Target, glycine cleavage system protein H from Eubacteriales: MENNTLYSKNHIWVKTDGDLVYMGISNFAQERMKSVMFLNLEDSGSVIHQGDKFGDIESIKTVADLISPVEGIIDEVNEALIDDPDLINDGAEQCWLVKIKNASLSADLMNAETYAECKENL

Starting binder: SELARARAVTEEAVRRAEEIRRRAAGLRDPRLRAKVEQFVRHMHVHARFFQGKLEEAVRSQPELFDDLLAFVRRIFARRTADIEAELAR

In silico complex, binder last:
Amino acid sequence: MENNTLYSKNHIWVKTDGDLVYMGISNFAQERMKSVMFLNLEDSGSVIHQGDKFGDIESIKTVADLISPVEGIIDEVNEALIDDPDLINDGAEQCWLVKIKNASLSADLMNAETYAECKENL
Amino acid sequence: SELARARAVTEEAVRRAEEIRRRAAGLRDPRLRAKVEQFVRHMHVHARFFQGKLEEAVRSQPELFDDLLAFVRRIFARRTADIEAELAR
Repeated sequence: MENNTLYSKNHIWVKTDGDLVYMGISNFAQERMKSVMFLNLEDSGSVIHQGDKFGDIESIKTVADLISPVEGIIDEVNEALIDDPDLINDGAEQCWLVKIKNASLSADLMNAETYAECKENL
Repeated sequence: SELARARAVTEEAVRRAEEIRRRAAGLRDPRLRAKVEQFVRHMHVHARFFQGKLEEAVRSQPELFDDLLAFVRRIFARRTADIEAELAR
């Protein structure tokens, strides 16, 4: 994937590749969770709107909601991550959670430089 | 034993998931049927994944076993409650 990753204020990274938009959690979010052990995601075919919860991630002590900065339809869910959440702990920004088709991105998405400057205050 | 407790929790989760699949066999809503099938598949996979995590804890981090088992019970209970709520609509 190209290094044009965008980030939401809810710590979701977003990458566009052709007609699909990929989303996952930022490394910063994963580091705050420590050890992600469970991933719950909406199904393929689900319609999501900007600001909708499309899933959650859990460690033993912490739950974080996954809030979409993207409107569209979930085309595919990464079943490998659902099956083995430890993969996220090894590199969250290399682990897409969902692919979105017919996507419309939030105007509020940040480039990596802007996100790095403000992520701790979000 | 701790391994027997782990097996009891994970096997019960799969048994309940299979019960839900049987109850859902007559549903006409294809989206709801697909949700049930996905739920069952995930419960089988997660039972195996968490059984491995619990076994690892027994060997290498036994002080965390009870906390991990409680977490696993909570995850299975929540997933089951969520699909039951979908079926009740």

The site on the target has a nonpolar patch, formed by strand residues M37 and F38 and loop residue I60, with acidic groups on either side. D56 and E58 lie on a strand near N40 and S59. The stretch from E79 to D86, mostly helical, adds more acids alongside I82 and P85. All structures and outcomes described here come from a structural model and have not been checked by experiment.

The binder, an 89-residue minibinder, meets this site with its second and third helices. Helix 2 runs along the target's E79 to D86 stretch and reaches M37 and F38, while helix 3 covers the nonpolar patch and the acids D56 and E58. Each mutant is made from the current lead, the best design up to that point, and is compared with it. At first, that is the starting binder.

The first mutant combines two swaps, K53P and L68Q. The binder's K53, in helix 2, lies against the target's M37 and forms a salt bridge with D86, and L68, in helix 3, rests on the target's M37 and I60. Together the swaps are predicted to destabilize the complex severely. The model finds no reliable placement for this binder, so there are no new contacts to describe. Proline removes a positive charge and tends to disrupt a helix, while glutamine brings a polar amide to a nonpolar surface. Either could be responsible, and neither swap is kept.

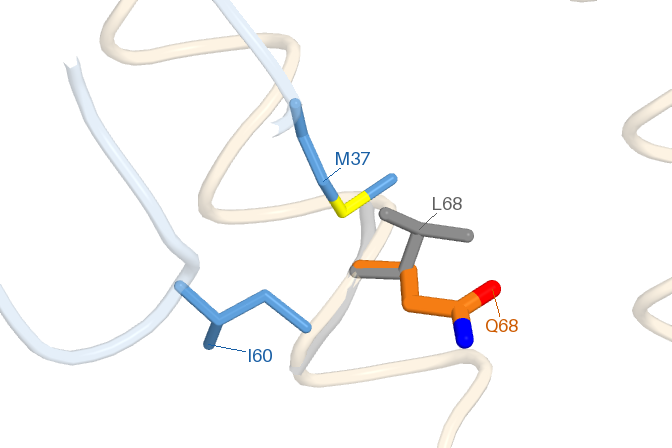
L68Q near the target's M37 and I60, with the mutant laid onto the earlier design's pose, the old side chain in gray, the new one in orange and target residues in blue. Throughout, dashed lines are the polar contacts of just the one model drawn; the text goes by what most predictions agree on, which may be fewer bonds.

R41F changes a helix 2 arginine that forms salt bridges with the target's E79 and D83. The result is a far poorer predicted binder, and the swap is dropped. Its position on the target is too uncertain to read contacts from. The likely problem is that a phenyl ring offers neither charge nor hydrogen bonds to the carboxylates that arginine paired with.

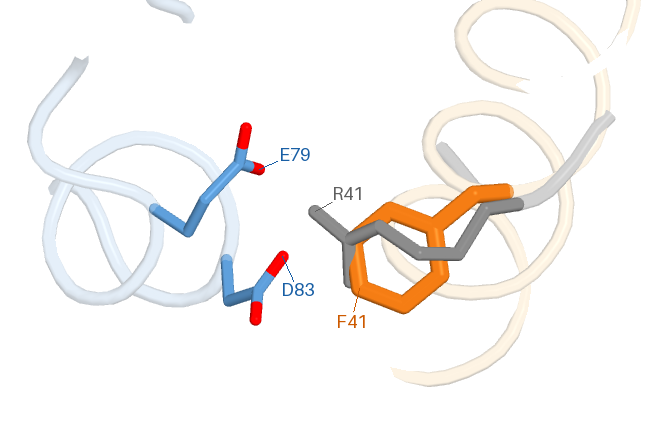
R41F beside the target's E79 and D83, with the mutant laid onto the earlier design's pose.

F71Q replaces a ring in helix 3 that nestles among the target's M37, E58, S59 and I60. This swap is predicted to destabilize the complex strongly, and the starting binder remains the current lead. No dependable pose emerges. Phenylalanine presents a broad, wholly nonpolar surface to the side chains of M37 and I60, and a smaller, flexible, polar glutamine is probably a poor substitute for that fit.

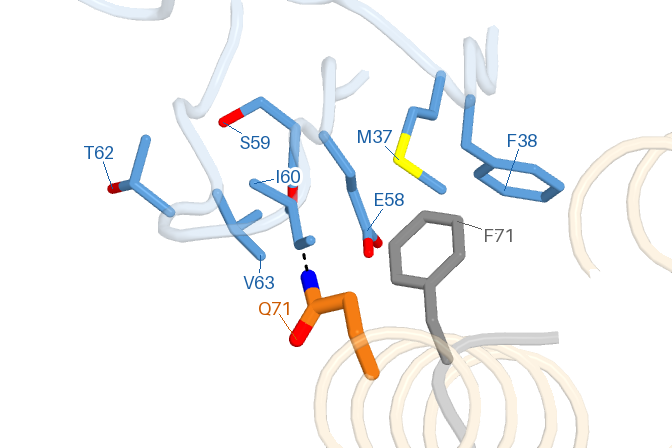
F71Q with the target's M37, F38, E58, S59, I60, T62 and V63.

V45M lengthens a helix 2 side chain that sits against the target's D83. The mutant is a much poorer predicted binder and is set aside. Again the model cannot settle on a bound arrangement. One plausible reading is that space here is limited: methionine reaches farther than valine and may crowd the target's helix, while offering little to an aspartate.

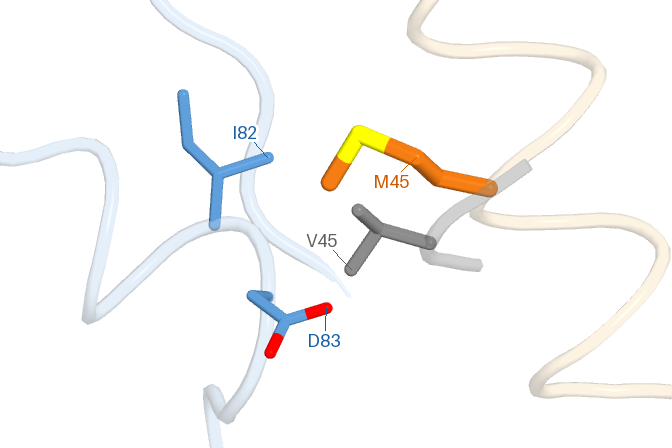
V45M next to the target's I82 and D83.

V45T alters the same valine facing the target's D83, exchanging a methyl group for a hydroxyl. It is predicted to stabilize the complex greatly, and this mutant becomes the current lead. T45 still lies against D83, and elsewhere the binder's L68 loses touch with the target's M37, so the contacts do not explain the size of the gain. Threonine keeps valine's compact, branched shape while being more polar, which may suit a tight spot beside a carboxylate and would fit the methionine result. No hydrogen bond from T45 to the target is seen, however.

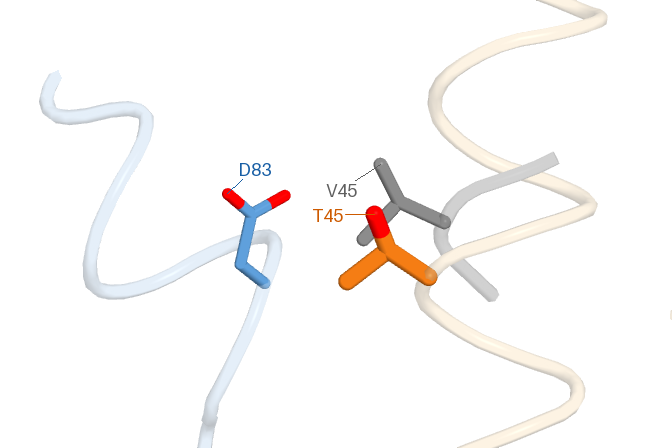
V45T against the target's D83.

On the T45 background, F49R and R79M are made together. The binder's F49, in helix 2, rests on the target's P85 and D86, and its R79, in helix 3, leans on the target's F38. The double mutant is a better predicted binder and takes over as the current lead, so both swaps are carried forward. R49 keeps the contact with P85, forms salt bridges with D84 and D86, and donates a hydrogen bond to the backbone of M37. M79 stays on F38. Elsewhere, the binder's K35 pairs with the target's D43, H46 gains contact with D83, and L68 returns to M37. The swaps put a positive charge among acids and a nonpolar chain against an aromatic ring. Both make chemical sense, but the gain cannot be assigned to either alone.

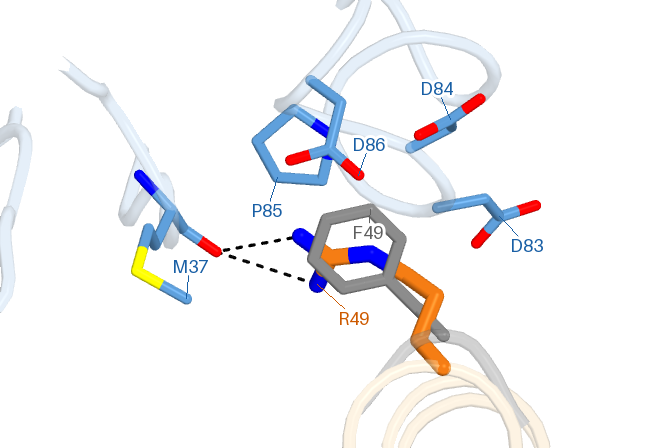
F49R with the target's M37, D83, D84, P85 and D86.

The next mutant pairs H42R with Q61P. In helix 2, the binder's H42 hydrogen bonds to the target's E79 and touches I82, whereas Q61 lies in a binder loop and has no lasting contact with the target. The predicted stability of the complex is essentially unchanged, and the current lead stays. R42 forms a salt bridge with E79 and still touches I82, and P61 likewise makes no steady contact. Arginine seems to take over histidine's job, and a loop generally accommodates proline more easily than a helix does.

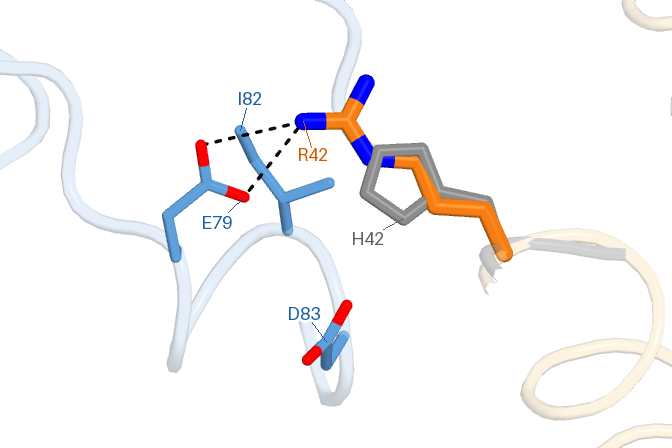
H42R with the target's E79, I82 and D83.

H42R is then combined with R78E. H42 is the histidine on the target's E79 and I82, and R78, in helix 3, touches the target's N40 and forms salt bridges with D56 and E58. This mutant is neither a better nor a poorer predicted binder, and it is not kept. R42 again pairs with E79. E78 gives up the salt bridges and places a negative charge near E58, and the binder's R74 loses its hydrogen bond to the backbone of the target's I60. A charge reversal beside an acid would normally be costly. Either the charge at position 78 matters little or R42 offsets the loss, and this mutant cannot distinguish the two.

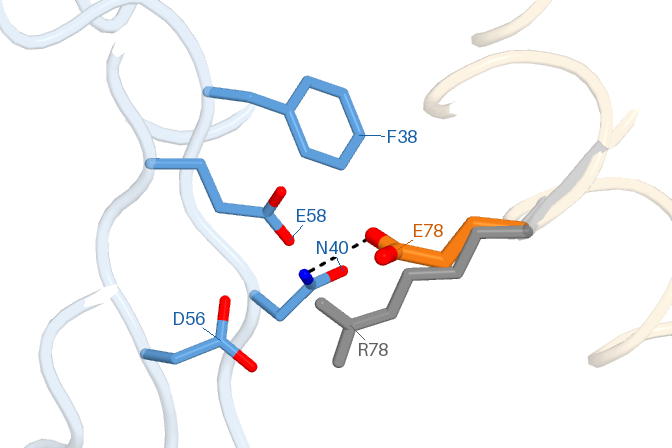
R78E with the target's F38, N40, D56 and E58.

H42R is also made by itself, replacing only the histidine that meets the target's E79 and I82. It leaves the predicted stability about where it was, so the current lead keeps H42. Arginine turns the hydrogen bond with E79 into a salt bridge and preserves the I82 contact. Both side chains apparently satisfy this spot, and the added charge brings no clear benefit. This also makes it less likely that R42 was hiding a large penalty from R78E.

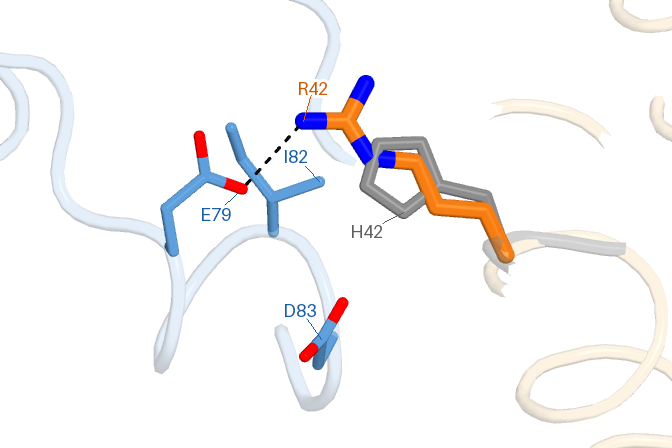
H42R as a single swap, with the target's E79, I82 and D83.

R78Q puts a neutral amide in place of the arginine that reaches the target's N40, D56 and E58. As a predicted binder, the mutant is on a par with the current lead, which is retained. Q78 hydrogen bonds to N40 and E58, while the bond from the binder's R74 to the I60 backbone again disappears. The new bonds might compensate, but since glutamate is tolerated too, the simpler inference is that the salt bridges of R78 contribute little overall.

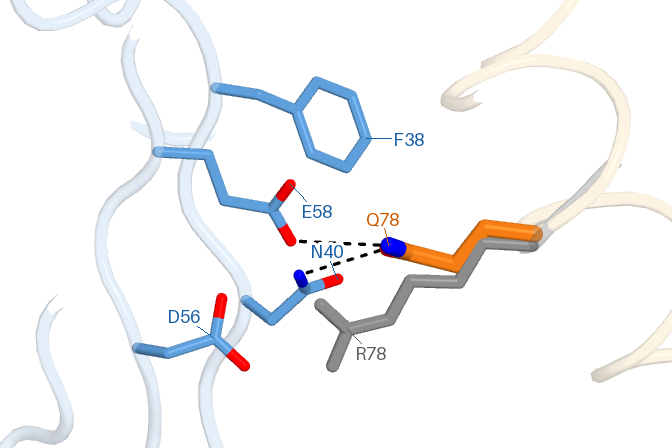
R78Q with the target's F38, N40, D56 and E58.

Another mutant joins H46L with L68Q. The binder's H46, in helix 2, touches the target's F38, D83 and P85 and hydrogen bonds to the backbone of I82, while L68 covers M37 and I60. The pair is predicted to destabilize the complex heavily and is discarded. L46 holds on to F38 alone, and Q68 only grazes I60. The binder's F50 picks up M37 and R78 picks up F38, but the K35–D43 and R49–D86 salt bridges are lost, as is the bond from R74 to I60. Leucine cannot make histidine's hydrogen bond, and glutamine probably covers the nonpolar patch poorly. L68Q has now appeared in two much poorer predicted binders, but always with another swap, so its own share is unknown.

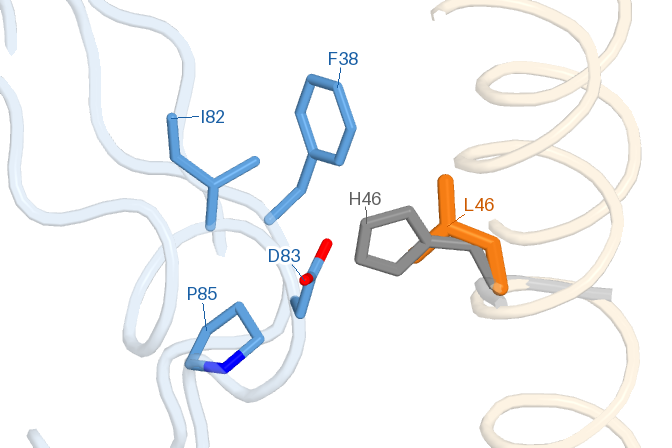
H46L with the target's F38, I82, D83 and P85.

R78D substitutes a short acid for the arginine that contacts the target's N40, D56 and E58. The predicted effect on the complex is negligible, and the current lead is unchanged. D78 sits near the like charge of E58, the salt bridges are gone, and the binder's R74 once more lets go of the I60 backbone. With arginine, glutamine and aspartate all faring alike, position 78 seems indifferent to charge, perhaps because water can reach and screen these groups.

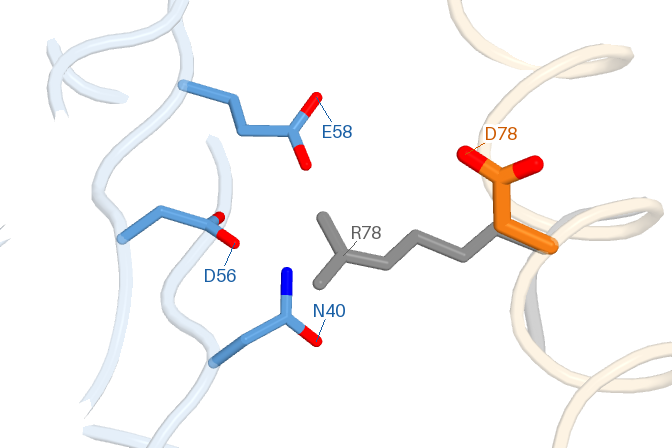
R78D with the target's N40, D56 and E58.

I75Q changes a helix 3 isoleucine that lies against the target's F38. This gives a poorer predicted binder, and I75 stays. Q75 still touches F38 and adds a hydrogen bond to E58. The likely explanation is that a branched hydrocarbon suits the aromatic ring better, and that the new bond does not repay the cost of drawing a polar amide out of water.

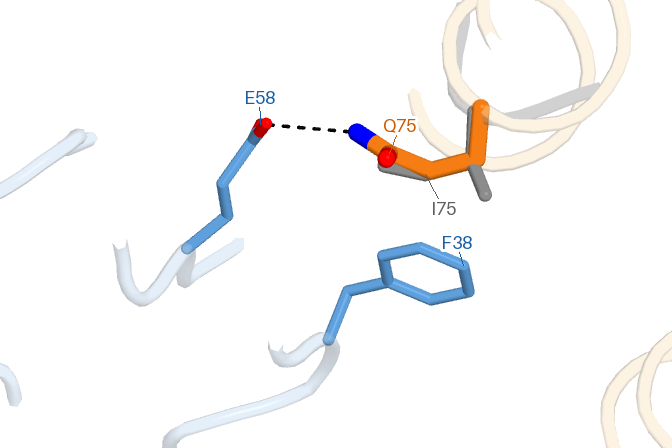
I75Q with the target's F38 and E58.

F50K replaces a helix 2 ring that also rests on the target's F38. The swap is predicted to destabilize the complex sharply and is not adopted. K50 leaves F38, lying against M37 and hydrogen bonding to its backbone instead. The neighboring R49 gains contact with D84 but loses its own bond to that backbone and its contact with P85, and the binder's H46 comes away from D83. Lysine probably both removes useful ring contact and competes with R49. The target is rich in acids, but this position faces its nonpolar patch.

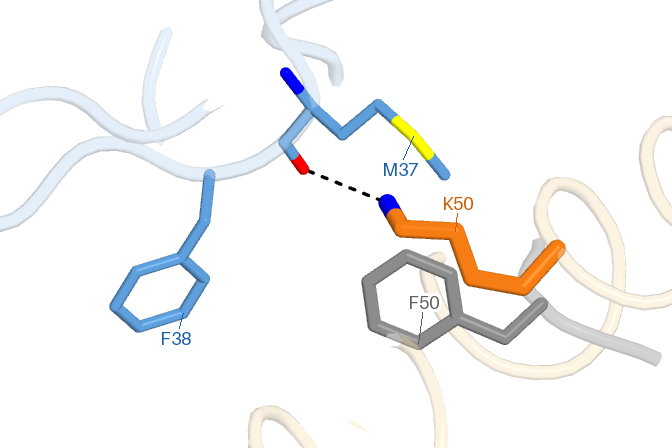
F50K with the target's M37 and F38.

D67V alters a helix 3 aspartate that only brushes the target's I60. It makes no appreciable difference to predicted binding, so D67 remains. Valine is just as marginal a partner for I60. The position seems too peripheral for a short nonpolar side chain to bury useful surface.

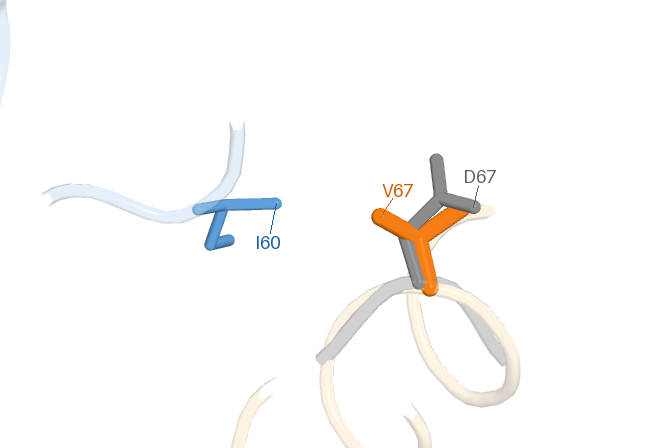
D67V near the target's I60.

R74Y and R78Y exchange two helix 3 arginines for tyrosines. R74 forms a salt bridge with the target's E58 and a hydrogen bond to the I60 backbone, and R78 meets N40, D56 and E58. The outcome is a far poorer predicted binder, and neither swap is carried forward. The model yields no trustworthy pose. The earlier swaps at 78 suggest that losing its charge, or the backbone bond of R74, is not enough to explain this. Losing R74's charge, removing both charges at once, or crowding by the rings could each be the cause.

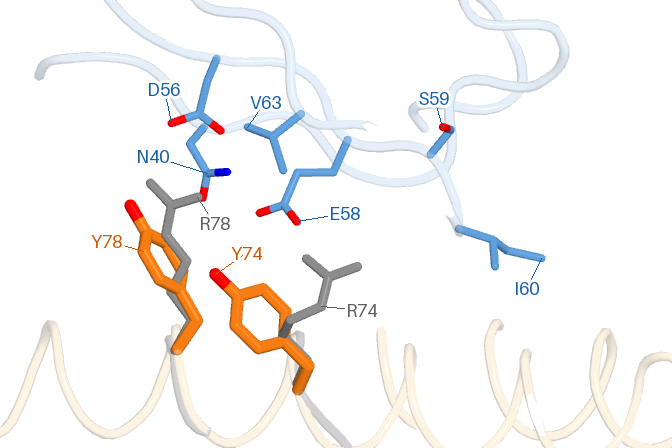
R74Y and R78Y with the target's N40, D56, E58, S59, I60 and V63, with the mutant laid onto the earlier design's pose.

F71Y adds a hydroxyl to the helix 3 ring seated among the target's M37, E58, S59 and I60. It is predicted to destabilize the complex by a wide margin, and F71 is kept. Y71 still touches M37, S59 and I60 and now hydrogen bonds to E58, but the binder's L68 loses both M37 and I60, and R74 loses its bond to the I60 backbone. Accommodating the hydroxyl may shift helix 3 away from the nonpolar patch. Taken with F71Q, this suggests that the spot needs a ring with no polar group.

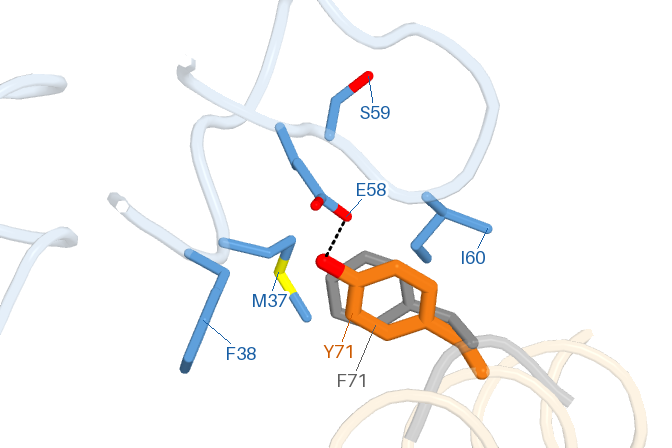
F71Y with the target's M37, F38, E58, S59 and I60.

The best design overall carries V45T, F49R and R79M. It is a far better predicted binder than the starting design, and its interface is modelled with confidence.

Final binder: SELARARAVTEEAVRRAEEIRRRAAGLRDPRLRAKVEQFVRHMHTHARRFQGKLEEAVRSQPELFDDLLAFVRRIFARMTADIEAELAR

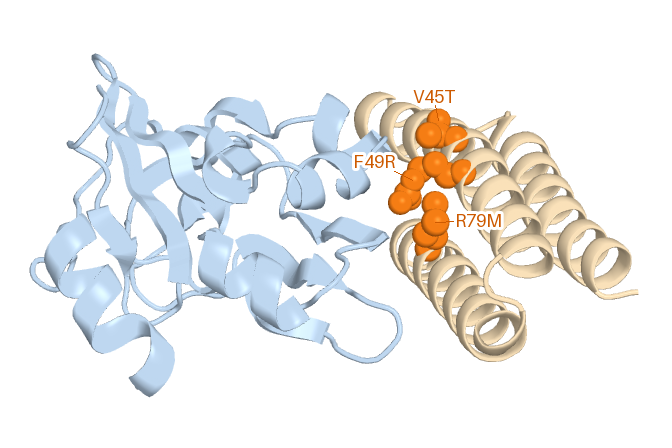
The whole final complex, with the target in pale blue, the binder in pale orange and the side chains that differ from the start as orange spheres.

The predictions favor a binder that covers the target's M37, F38 and I60 with nonpolar side chains. That means phenylalanine at binder positions 50 and 71 and isoleucine at 75, with L68 and M79 completing the cover, though those two are supported only by double mutants. Polar or charged replacements at 50, 71 and 75 are disfavored even when they add a hydrogen bond.

Along the target's E79 to D86 stretch, the predictions favor polar and basic side chains on helix 2. The clearest gain comes from a small, polar threonine at 45, opposite D83, where the longer methionine should be avoided. Position 41 prefers arginine to phenylalanine, although R41 is not among the final design's modelled contacts. R49, with its salt bridges to D84 and D86, is favored in combination with M79. H46, K53 and R74 are best retained, with the caveat that each was changed only alongside another residue, and proline within helix 2 or paired tyrosines at 74 and 78 look risky. There is more freedom at 42, which accepts histidine or arginine, at 61 and 67, and at 78, where charge makes little predicted difference despite the nearby acids.